Reading the interface between a nanobody and a RelE/ParE family toxin

A tyrosine on the target's first helix stands out at this site, because all three CDR loops of the starting nanobody reach it. The target is a type II toxin-antitoxin system RelE/ParE family toxin from Campylobacterales. Every structure and binding outcome here is predicted by computer, and none is measured.

Target sequence: MHKILYSNQAYTDLEEAISYISKESSRNAFEYLSRYENKIELLKLNPNMGNDCKNKNIKKSCKILVHESHIIVYKVIKSKKEIFIIRIFHASVNYKNKL

Starting nanobody (VHH): EVQLLESGGGEVQPGGSLRLSCAASGFTFNQGHMSWYRQAPGKQREWVSTIFRGGFGLYAESVKGRFTISRDNAKNTLYLQMSSLRAEDTAVYYCAKTSDFFLVFLPDPKYAYWGQGTLVTVKP

Structure prediction before any mutation:
């Protein structure tokens, strides 16, 4: 099972997403995080489940996984059995410019 | 090694206030989130509140508007200010640090470090 690591920006990205959702409903923020946690557990078992970034015309070695209204950008470091979360963007953001 | 020590519990009348503290050591205190949980007699441990690295606090619906989570990074101390206390708030309160940033909501999150707890009793 792979270990999950986060970039500093990815941590901030997720905190901002949760803060935004919680302004309307603490219950919705809680449920979003619970479903996010379940998605990450699935990713640990299936590290390559995301779409290759090259299939989205991004010239970076990464993968993209959709979760709710957000896009998780990550890479797999097979030699260390690690999954590195690079960024988490809201789906409305032109995230390809920010990679 | 991670060490967490809760304090500040006690007996209080309905509508009263308490401030809980959690002294932390053995990790870089300001690099992640920290949480409060509680366990009433005969019940499963439940999430109360989390403070994230950037200072944002998230609360269980049952305590929102009554409890405030905060921390003092200079003192490596997590706080829970409780007000408008009710009988249903009676529980042992635990501070927690998880090794996974996002296992915040499970009653017994995987790879969590726990304190010994501090008892809060709100008289009926």
């Amino acid at each position: 099972m792979h270990k999950i690591l986060y970039s500093n920006q990815a941590y901030t990205d997720l905190e901002e997403a949760i803060s935004y959702i919680s302004k309307e409903s603490s219950r919705n923020a809680f449920e979003y995080l619970s479903r996010y946690e379940n998605k990450i557990e699935l990713l640990k078992l299936n590290p390559n489940m995301g779409n290759d970034c090259k299939n989205k015309n991004i010239k970076k070695s990464c993968k993209i996984l959709v979760h709710e209204s957000h896009i998780i950008v990550y890479k797999v470091i097979k030699s260390k059995k690690e999954i590195f979360i690079i960024r988490i963007f809201h789906a409305s953001v032109n995230y390809k410019n920010k990679l | 090694e991670v060490q967490l020590l809760e304090s500040g519990g006690g007996e209080v009348q309905p509508g009263g206030s308490l401030r809980l503290s959690c002294a932390a050591s053995g990790f870089t205190f300001n690099q992640g989130h920290m949480s409060w949980y509680r366990q009433a007699p005969g019940k499963q441990r439940e999430w109360v509140s989390t403070i994230f690295r950037g200072g944002f606090g998230l609360y269980a619906e049952s305590v929102k508007g009554r409890f405030t989570i905060s921390r003092d990074n200079a003192k490596n101390t997590l706080y829970l200010q409780m007000s408008s206390l009710r009988a249903e708030d009676t529980a042992v309160y635990y501070c927690a640090k998880t090794s996974d940033f996002f296992l915040v909501f499970l009653p017994d999150p995987k790879y969590a470090y726990w304190g010994q707890g501090t008892l809060v009793t709100v008289k009926p």

Numbering is sequential along each chain, with no antibody scheme applied. That tyrosine is target Tyr11, met by binder His33, Arg53, Phe101 and Phe102. In CDR2, Phe52 and Phe56 lie against target Glu15 and Ile18, while CDR3 follows the helix bearing target Phe30, Leu33 and Glu37. Each variant is built from and compared with the template, meaning the best design so far.

The first variant changes arginine 53 to isoleucine in CDR2, and phenylalanine 101 to proline and proline 107 to arginine in CDR3. It is about level with the template by the score. Ile53 still rests on target Tyr11 but gives up the arginine's hydrogen bonds, and Pro101 has no lasting contact. Arg107 gains hydrogen bonds to target Ser34 and Asn38, so gains may offset losses. Nothing is carried forward.

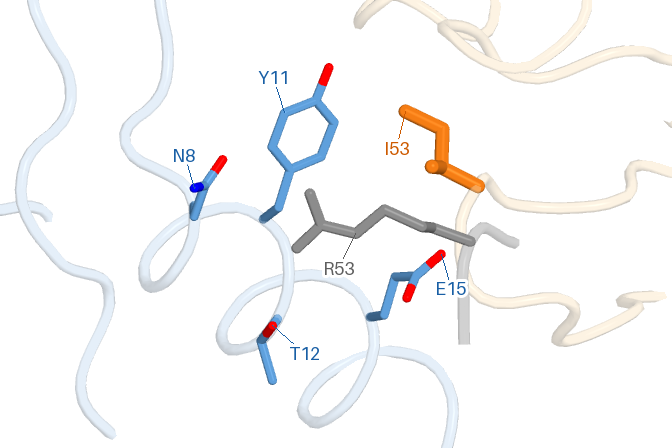
Arginine 53 to isoleucine near target Asn8, Tyr11 and Glu15, with the old side chain gray, the new one orange and target residues blue. In every panel, a dashed line is a polar contact in that particular model; a bond that most other predictions lack is treated as absent in the text.

Changing phenylalanine 101 to leucine and valine 104 to leucine leaves the score essentially unchanged, and the template stays. Leu101 loses the ring's packing on target Tyr6 and Tyr11, while Leu104 gains a backbone hydrogen bond to target Glu37. The ring at 101 appears dispensable.

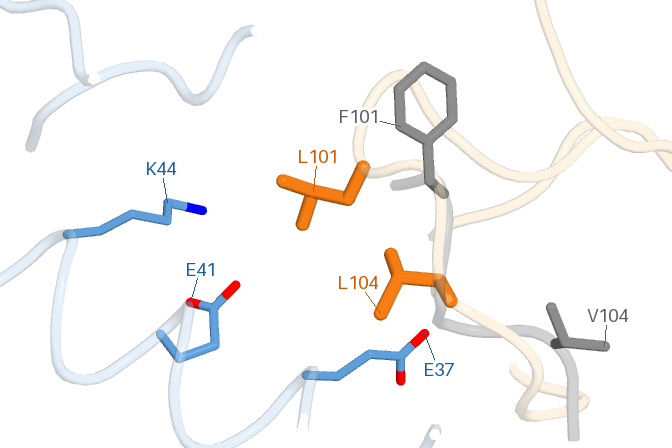
Phenylalanine 101 to leucine and valine 104 to leucine near target Glu37, Glu41 and Lys44, with the old binder overlaid on the new pose.

Glycine 32 to valine in CDR1, with glycine 54 to lysine in CDR2, is inferior by the score. Position 32 only grazes target Tyr11 either way. Lys54 trades a backbone hydrogen bond to target Glu15 for a salt bridge with target Glu16, and binder Arg53 swaps its hydrogen bonds for a salt bridge with that same Glu15. The new charge pairs apparently do not repay the rearrangement.

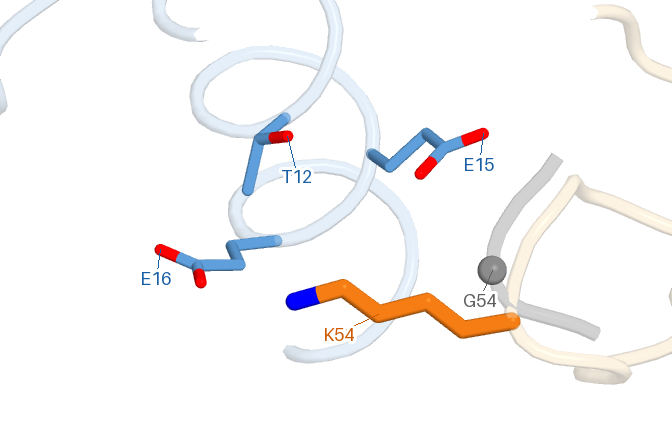
Glycine 54 to lysine beside target Thr12, Glu15 and Glu16.

With arginine 53 to isoleucine and phenylalanine 56 to alanine, the variant is far inferior. No reliable pose emerges, so its contacts cannot be read. Ile53 appears in an earlier neutral variant, which casts suspicion on losing the ring that covers target Glu15, Ile18 and Ser19.

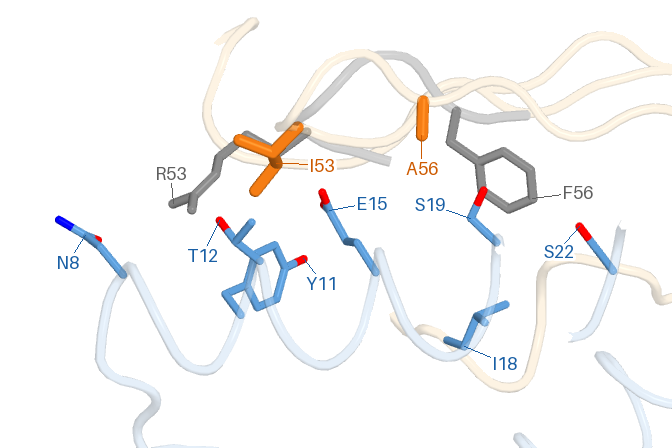
Arginine 53 to isoleucine and phenylalanine 56 to alanine, with target Asn8, Tyr11, Glu15, Ile18 and Ser19.

The next variant combines phenylalanine 101 to proline, phenylalanine 102 to serine and proline 107 to arginine. It is superior by the score and becomes the template. Pro101 keeps the packing on target Tyr6 and Tyr11, and Arg107 adds a hydrogen bond to target Asn38. Where Phe102 lies among target Tyr6, Tyr11, Leu14 and Tyr36, the serine touches target Ile40 instead. A smaller residue may let CDR3 settle differently, though no substitution is tested alone.

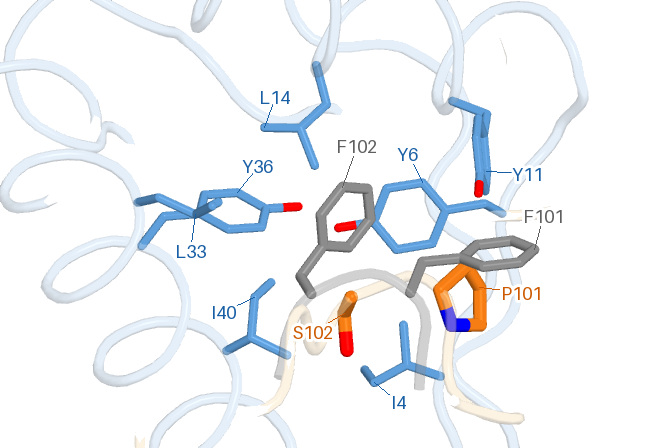
Phenylalanine 102 to serine and phenylalanine 101 to proline among target Tyr6, Tyr11, Leu14, Tyr36 and Ile40.

Arginine 53 to serine, leucine 58 to serine and phenylalanine 105 to tyrosine together give a far inferior score and no trustworthy pose. In the template, Arg53 contacts target Asn8 and Tyr11, Leu58 leans on target Ser26, and Phe105 just brushes target Glu37. Two serines may leave CDR2 too little packing surface, but the tyrosine could also contribute.

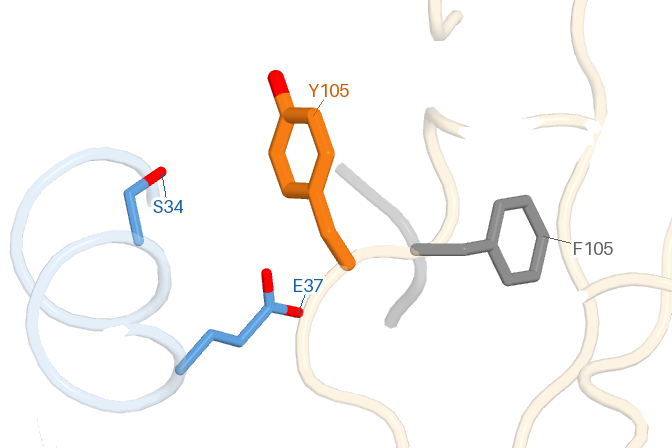
Phenylalanine 105 to tyrosine near target Ser34 and Glu37, with the variant overlaid on the template's pose.

Pairing arginine 53 to isoleucine with leucine 106 to valine proves superior, and both are carried forward. Ile53 drops the hydrogen bond to target Asn8 but keeps packing on target Tyr11, a natural partner for a hydrophobic side chain. Position 106 has no stable contact before or after, yet binder Leu103 now packs against target Glu41, and binder Phe105 against target Glu37. Some of the benefit may therefore be indirect.

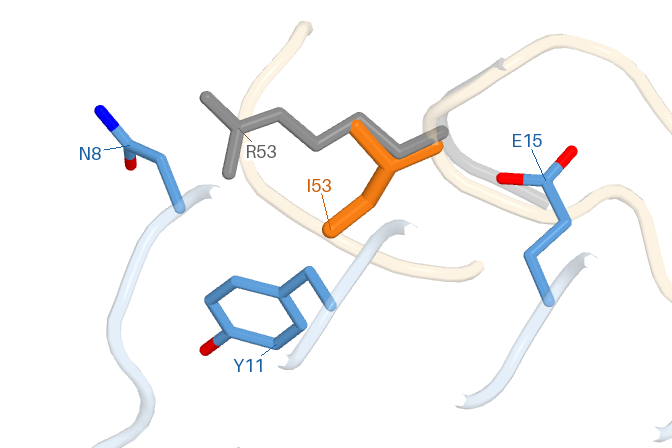
Arginine 53 to isoleucine beside target Asn8, Tyr11 and Glu15.

In CDR3, phenylalanine 105 to methionine plus proline 109 to glutamate is superior by the score and gives the new template. Met105 keeps the packing on target Phe30, Leu33 and Glu37 and the backbone hydrogen bond to the last, losing only target Ser34. Neither residue at 109 holds a contact. Binder Pro101 and Ser102 gain backbone hydrogen bonds to target Tyr11 and Tyr6 respectively, so a flexible side chain, the removal of a proline, or both may help seat the loop.

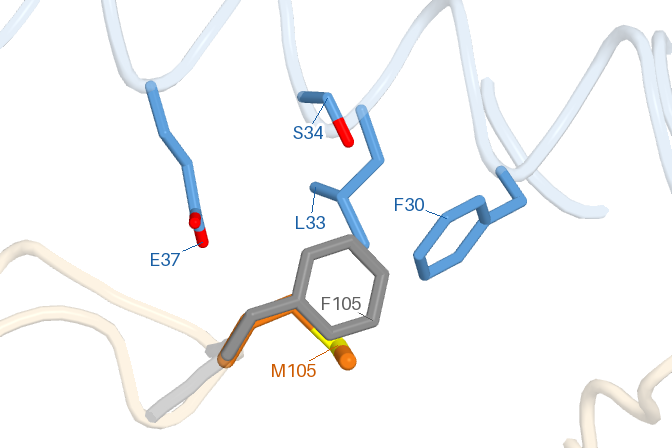
Phenylalanine 105 to methionine against target Phe30, Leu33, Ser34 and Glu37.

A variant with tyrosine 59 to alanine and arginine 107 to leucine comes out inferior. Position 59, in CDR2, remains at the fringe near target Ser26. Leu107 still lies against target Glu37 but cannot reproduce the arginine's salt bridge to it or the hydrogen bond to target Asn38, a plausible source of the loss.

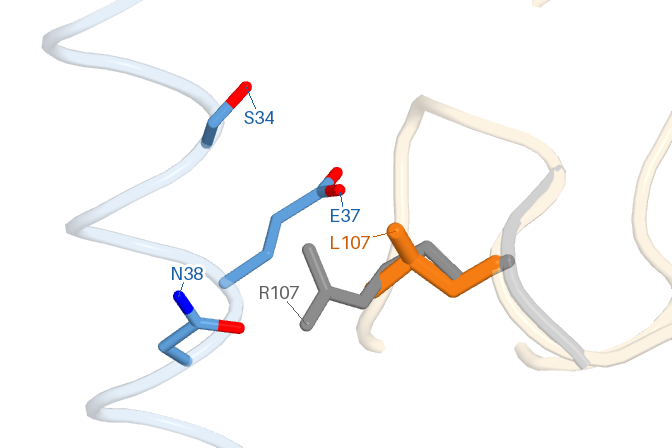
Arginine 107 to leucine near target Ser34, Glu37 and Asn38.

Substituting glycine 54 to histidine and leucine 58 to isoleucine makes the design far inferior. His54 adds packing on target Tyr11, Thr12 and Glu15, but neighboring binder Gly55 loses its backbone hydrogen bond to that glutamate. Ile58 only skims the surface, whereas leucine sits on target Ala29 and Phe30. Crowding at the glycine turn or the altered branching at 58 could be responsible.

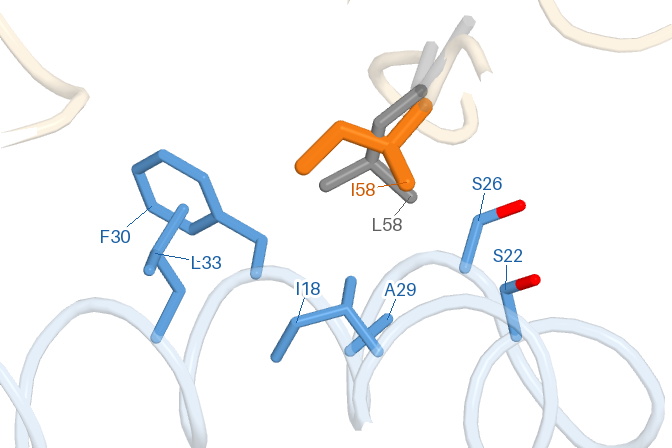
Leucine 58 to isoleucine among target Ile18, Ser22, Ala29, Phe30 and Leu33.

For phenylalanine 56 to threonine with arginine 107 to methionine, the score is far inferior. Thr56 adds a hydrogen bond to target Glu15 but no longer reaches target Ile18. Met107 keeps packing on target Glu37 without the arginine's polar interactions. Losing hydrophobic cover in one loop and a charge pair in the other may compound the damage.

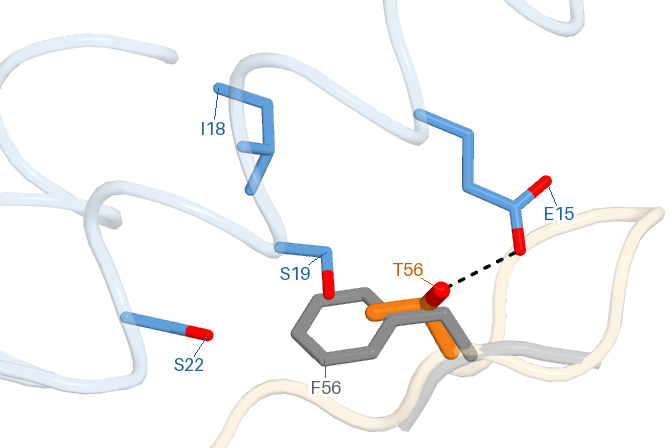
Phenylalanine 56 to threonine beside target Glu15, Ile18, Ser19 and Ser22.

Phenylalanine 56 to methionine alongside methionine 105 to aspartate is far inferior, and the binder cannot be placed with confidence. In the template's pose, aspartate would bring a negative charge against hydrophobic target Phe30 and Leu33 and acidic Glu37. That looks unfavorable, although its cost cannot be separated from that of losing the ring at 56.

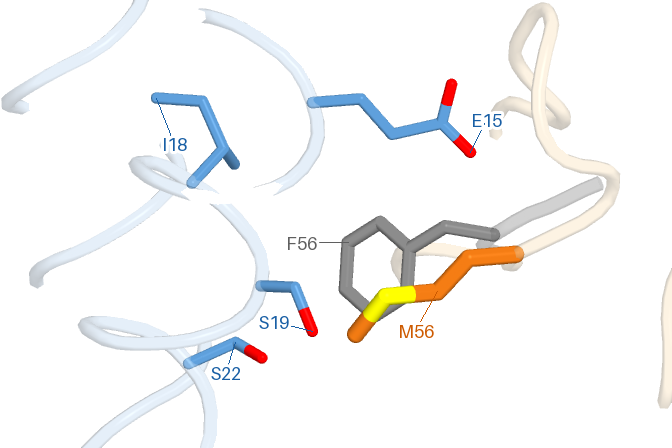
Phenylalanine 56 to methionine near target Glu15, Ile18 and Ser19, with the variant overlaid on the template's pose.

Another variant carries phenylalanine 56 to alanine, serine 99 to lysine and serine 102 to glycine. By the score it is far inferior. Ala56 keeps target Glu15 but loses Ile18 and Ser19, and binder Leu58 comes off target Ala29 and Phe30. Gly102 gives up the serine's packing on target Ile4 and its hydrogen bonds to target Tyr6 and Lys44. Position 99 has no persistent contact either way, so the two truncations are the likelier causes.

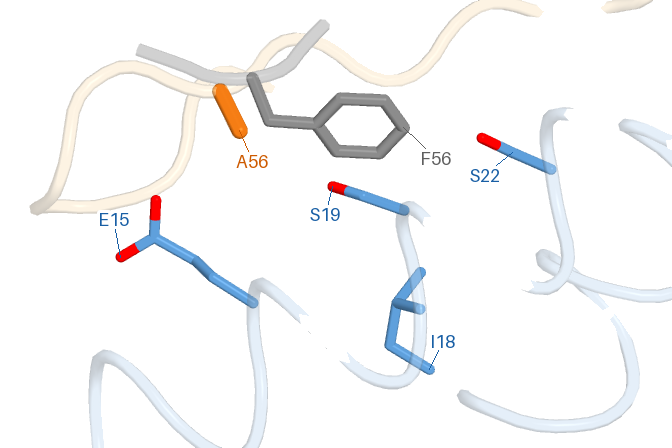
Phenylalanine 56 to alanine beside target Glu15, Ile18, Ser19 and Ser22.

Combining serine 99 to arginine with methionine 105 to threonine gives a far inferior design. The local contacts do not explain it: Arg99 finds no steady partner, and Thr105 keeps methionine's contacts while adding a hydrogen bond to target Glu37. Binder Pro101 and Ser102 do lose their hydrogen bonds to the target, which suggests a shift elsewhere in CDR3.

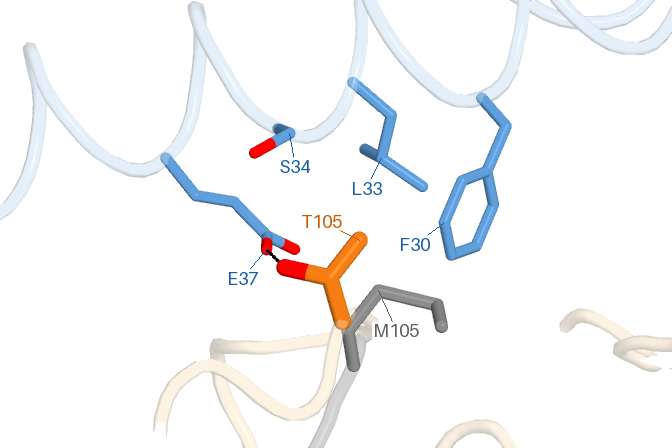
Methionine 105 to threonine against target Phe30, Leu33, Ser34 and Glu37.

When the substitutions are phenylalanine 52 to tyrosine and valine 104 to histidine, the result is far inferior. His104 extends valine's packing on target Leu33 to Tyr6 and Leu14. However, Tyr52 loses target Ile18, and the backbone hydrogen bonds from binder Gly55 and Phe56 to target Glu15 give way to one from binder Ile53. Both substitutions add polar atoms in rather hydrophobic surroundings, which may be costly.

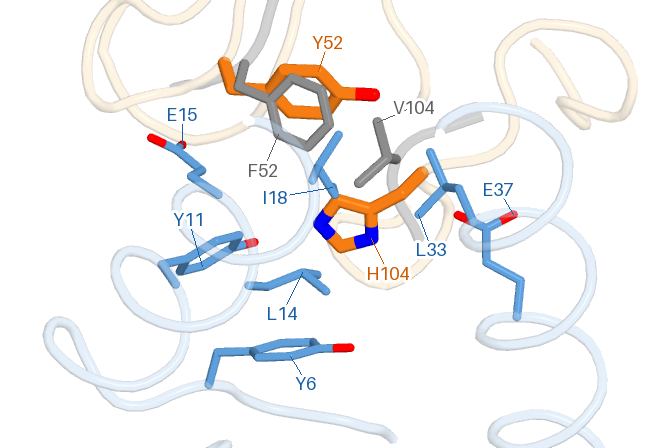
Valine 104 to histidine and phenylalanine 52 to tyrosine among target Tyr6, Leu14, Glu15, Ile18 and Leu33.

Glycine 55 to lysine with methionine 105 to tyrosine is far inferior by the score. Lys55 preserves the backbone hydrogen bond to target Glu15. Tyr105 leaves target Phe30 and Leu33 and hardly reaches Glu37, while binder Pro101 and Ser102 lose their hydrogen bonds. The rigid, hydroxyl-bearing ring may fit poorly, though replacing the glycine could matter too.

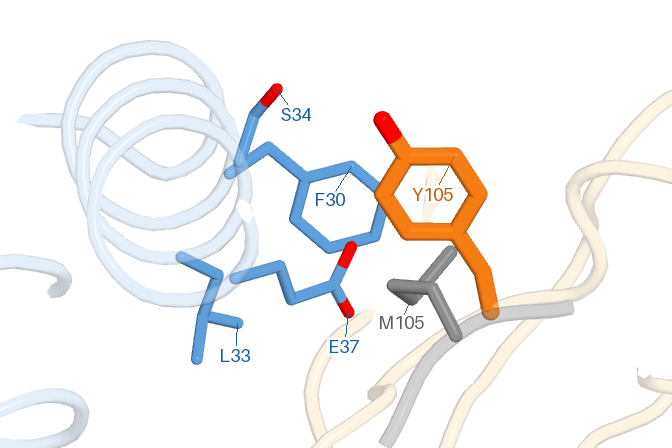
Methionine 105 to tyrosine with target Phe30, Leu33, Ser34 and Glu37.

The variant bearing phenylalanine 56 to glycine and methionine 105 to leucine ranks far inferior to the template. Leu105 retains methionine's contacts and adds target Ser34. Gly56 keeps only its backbone hydrogen bond to target Glu15, while binder Gly55 loses its bond and binder Leu58 its packing. The missing ring is the more likely cause, since the disturbance spreads along CDR2.

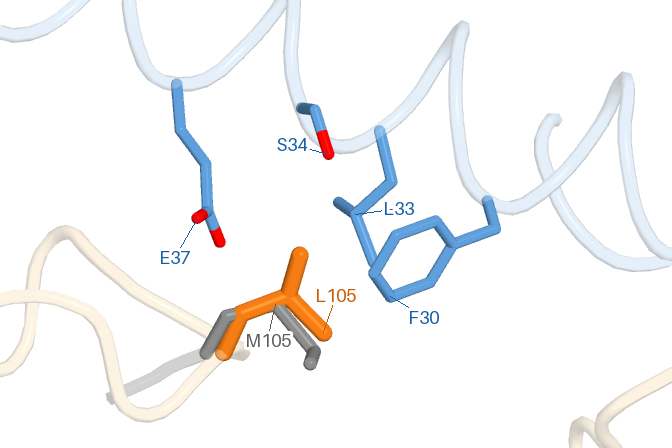
Methionine 105 to leucine against target Phe30, Leu33, Ser34 and Glu37.

Tyrosine 59 to histidine together with arginine 107 to leucine yields an inferior score. His59, like the tyrosine, makes only glancing contact with target Ser26. Leu107 again forfeits the salt bridge to target Glu37 and the hydrogen bond to target Asn38. Similar results with two different residues at 59 point toward the arginine, although both variants also remove Tyr59.

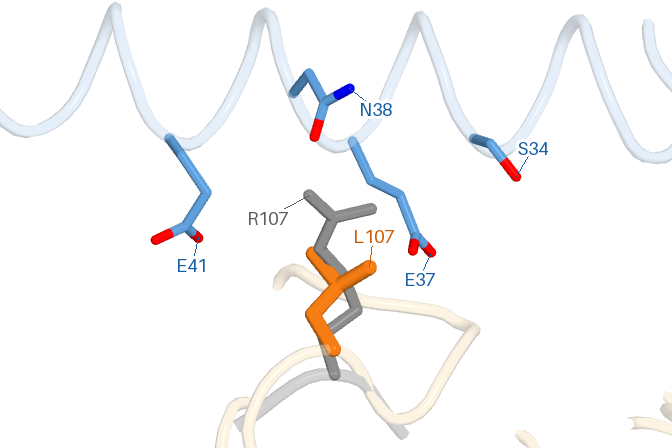
Arginine 107 to leucine near target Ser34, Glu37, Asn38 and Glu41.

The best design overall is the template established by phenylalanine 105 to methionine and proline 109 to glutamate, which also inherits Ile53, Pro101, Ser102, Val106 and Arg107. It is far superior to the starting nanobody by the score, and its interface is predicted with confidence.

Final sequence: EVQLLESGGGEVQPGGSLRLSCAASGFTFNQGHMSWYRQAPGKQREWVSTIFIGGFGLYAESVKGRFTISRDNAKNTLYLQMSSLRAEDTAVYYCAKTSDPSLVMVRDEKYAYWGQGTLVTVKP

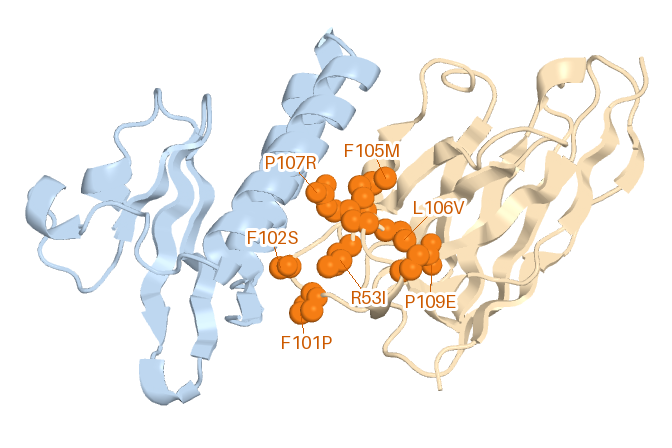
The whole final complex, with the target pale blue, the binder pale orange and side chains that differ from the start as orange spheres.

On the target's first helix, the predictions favor hydrophobic CDR2 side chains around a compact turn. Binder Phe52 and Phe56 cover target Ile18, binder Ile53 rests on target Tyr11, and the backbone of binder Gly54, Gly55 and Phe56 hydrogen bonds to target Glu15. Nearby, binder Leu58 and framework Trp47 pack against target Phe30. The ring at 56 has the most consistent support, since every variant replacing it is far inferior, albeit always alongside other substitutions.

In CDR3, the predictions favor proline at 101 and a small hydrogen-bonding serine at 102, next to the target strand carrying Tyr6. They also favor a flexible hydrophobic methionine at 105 over target Phe30 and Leu33, and a positively charged arginine at 107 for target Glu37 and Asn38. They argue against shrinking Phe56, adding bulky side chains to the glycine turn, placing polar groups at 52, 104 or 105, and making 107 nonpolar. An added contact is a poor guide by itself here, because several variants gain one while losing established backbone hydrogen bonds, and their predicted binding is worse.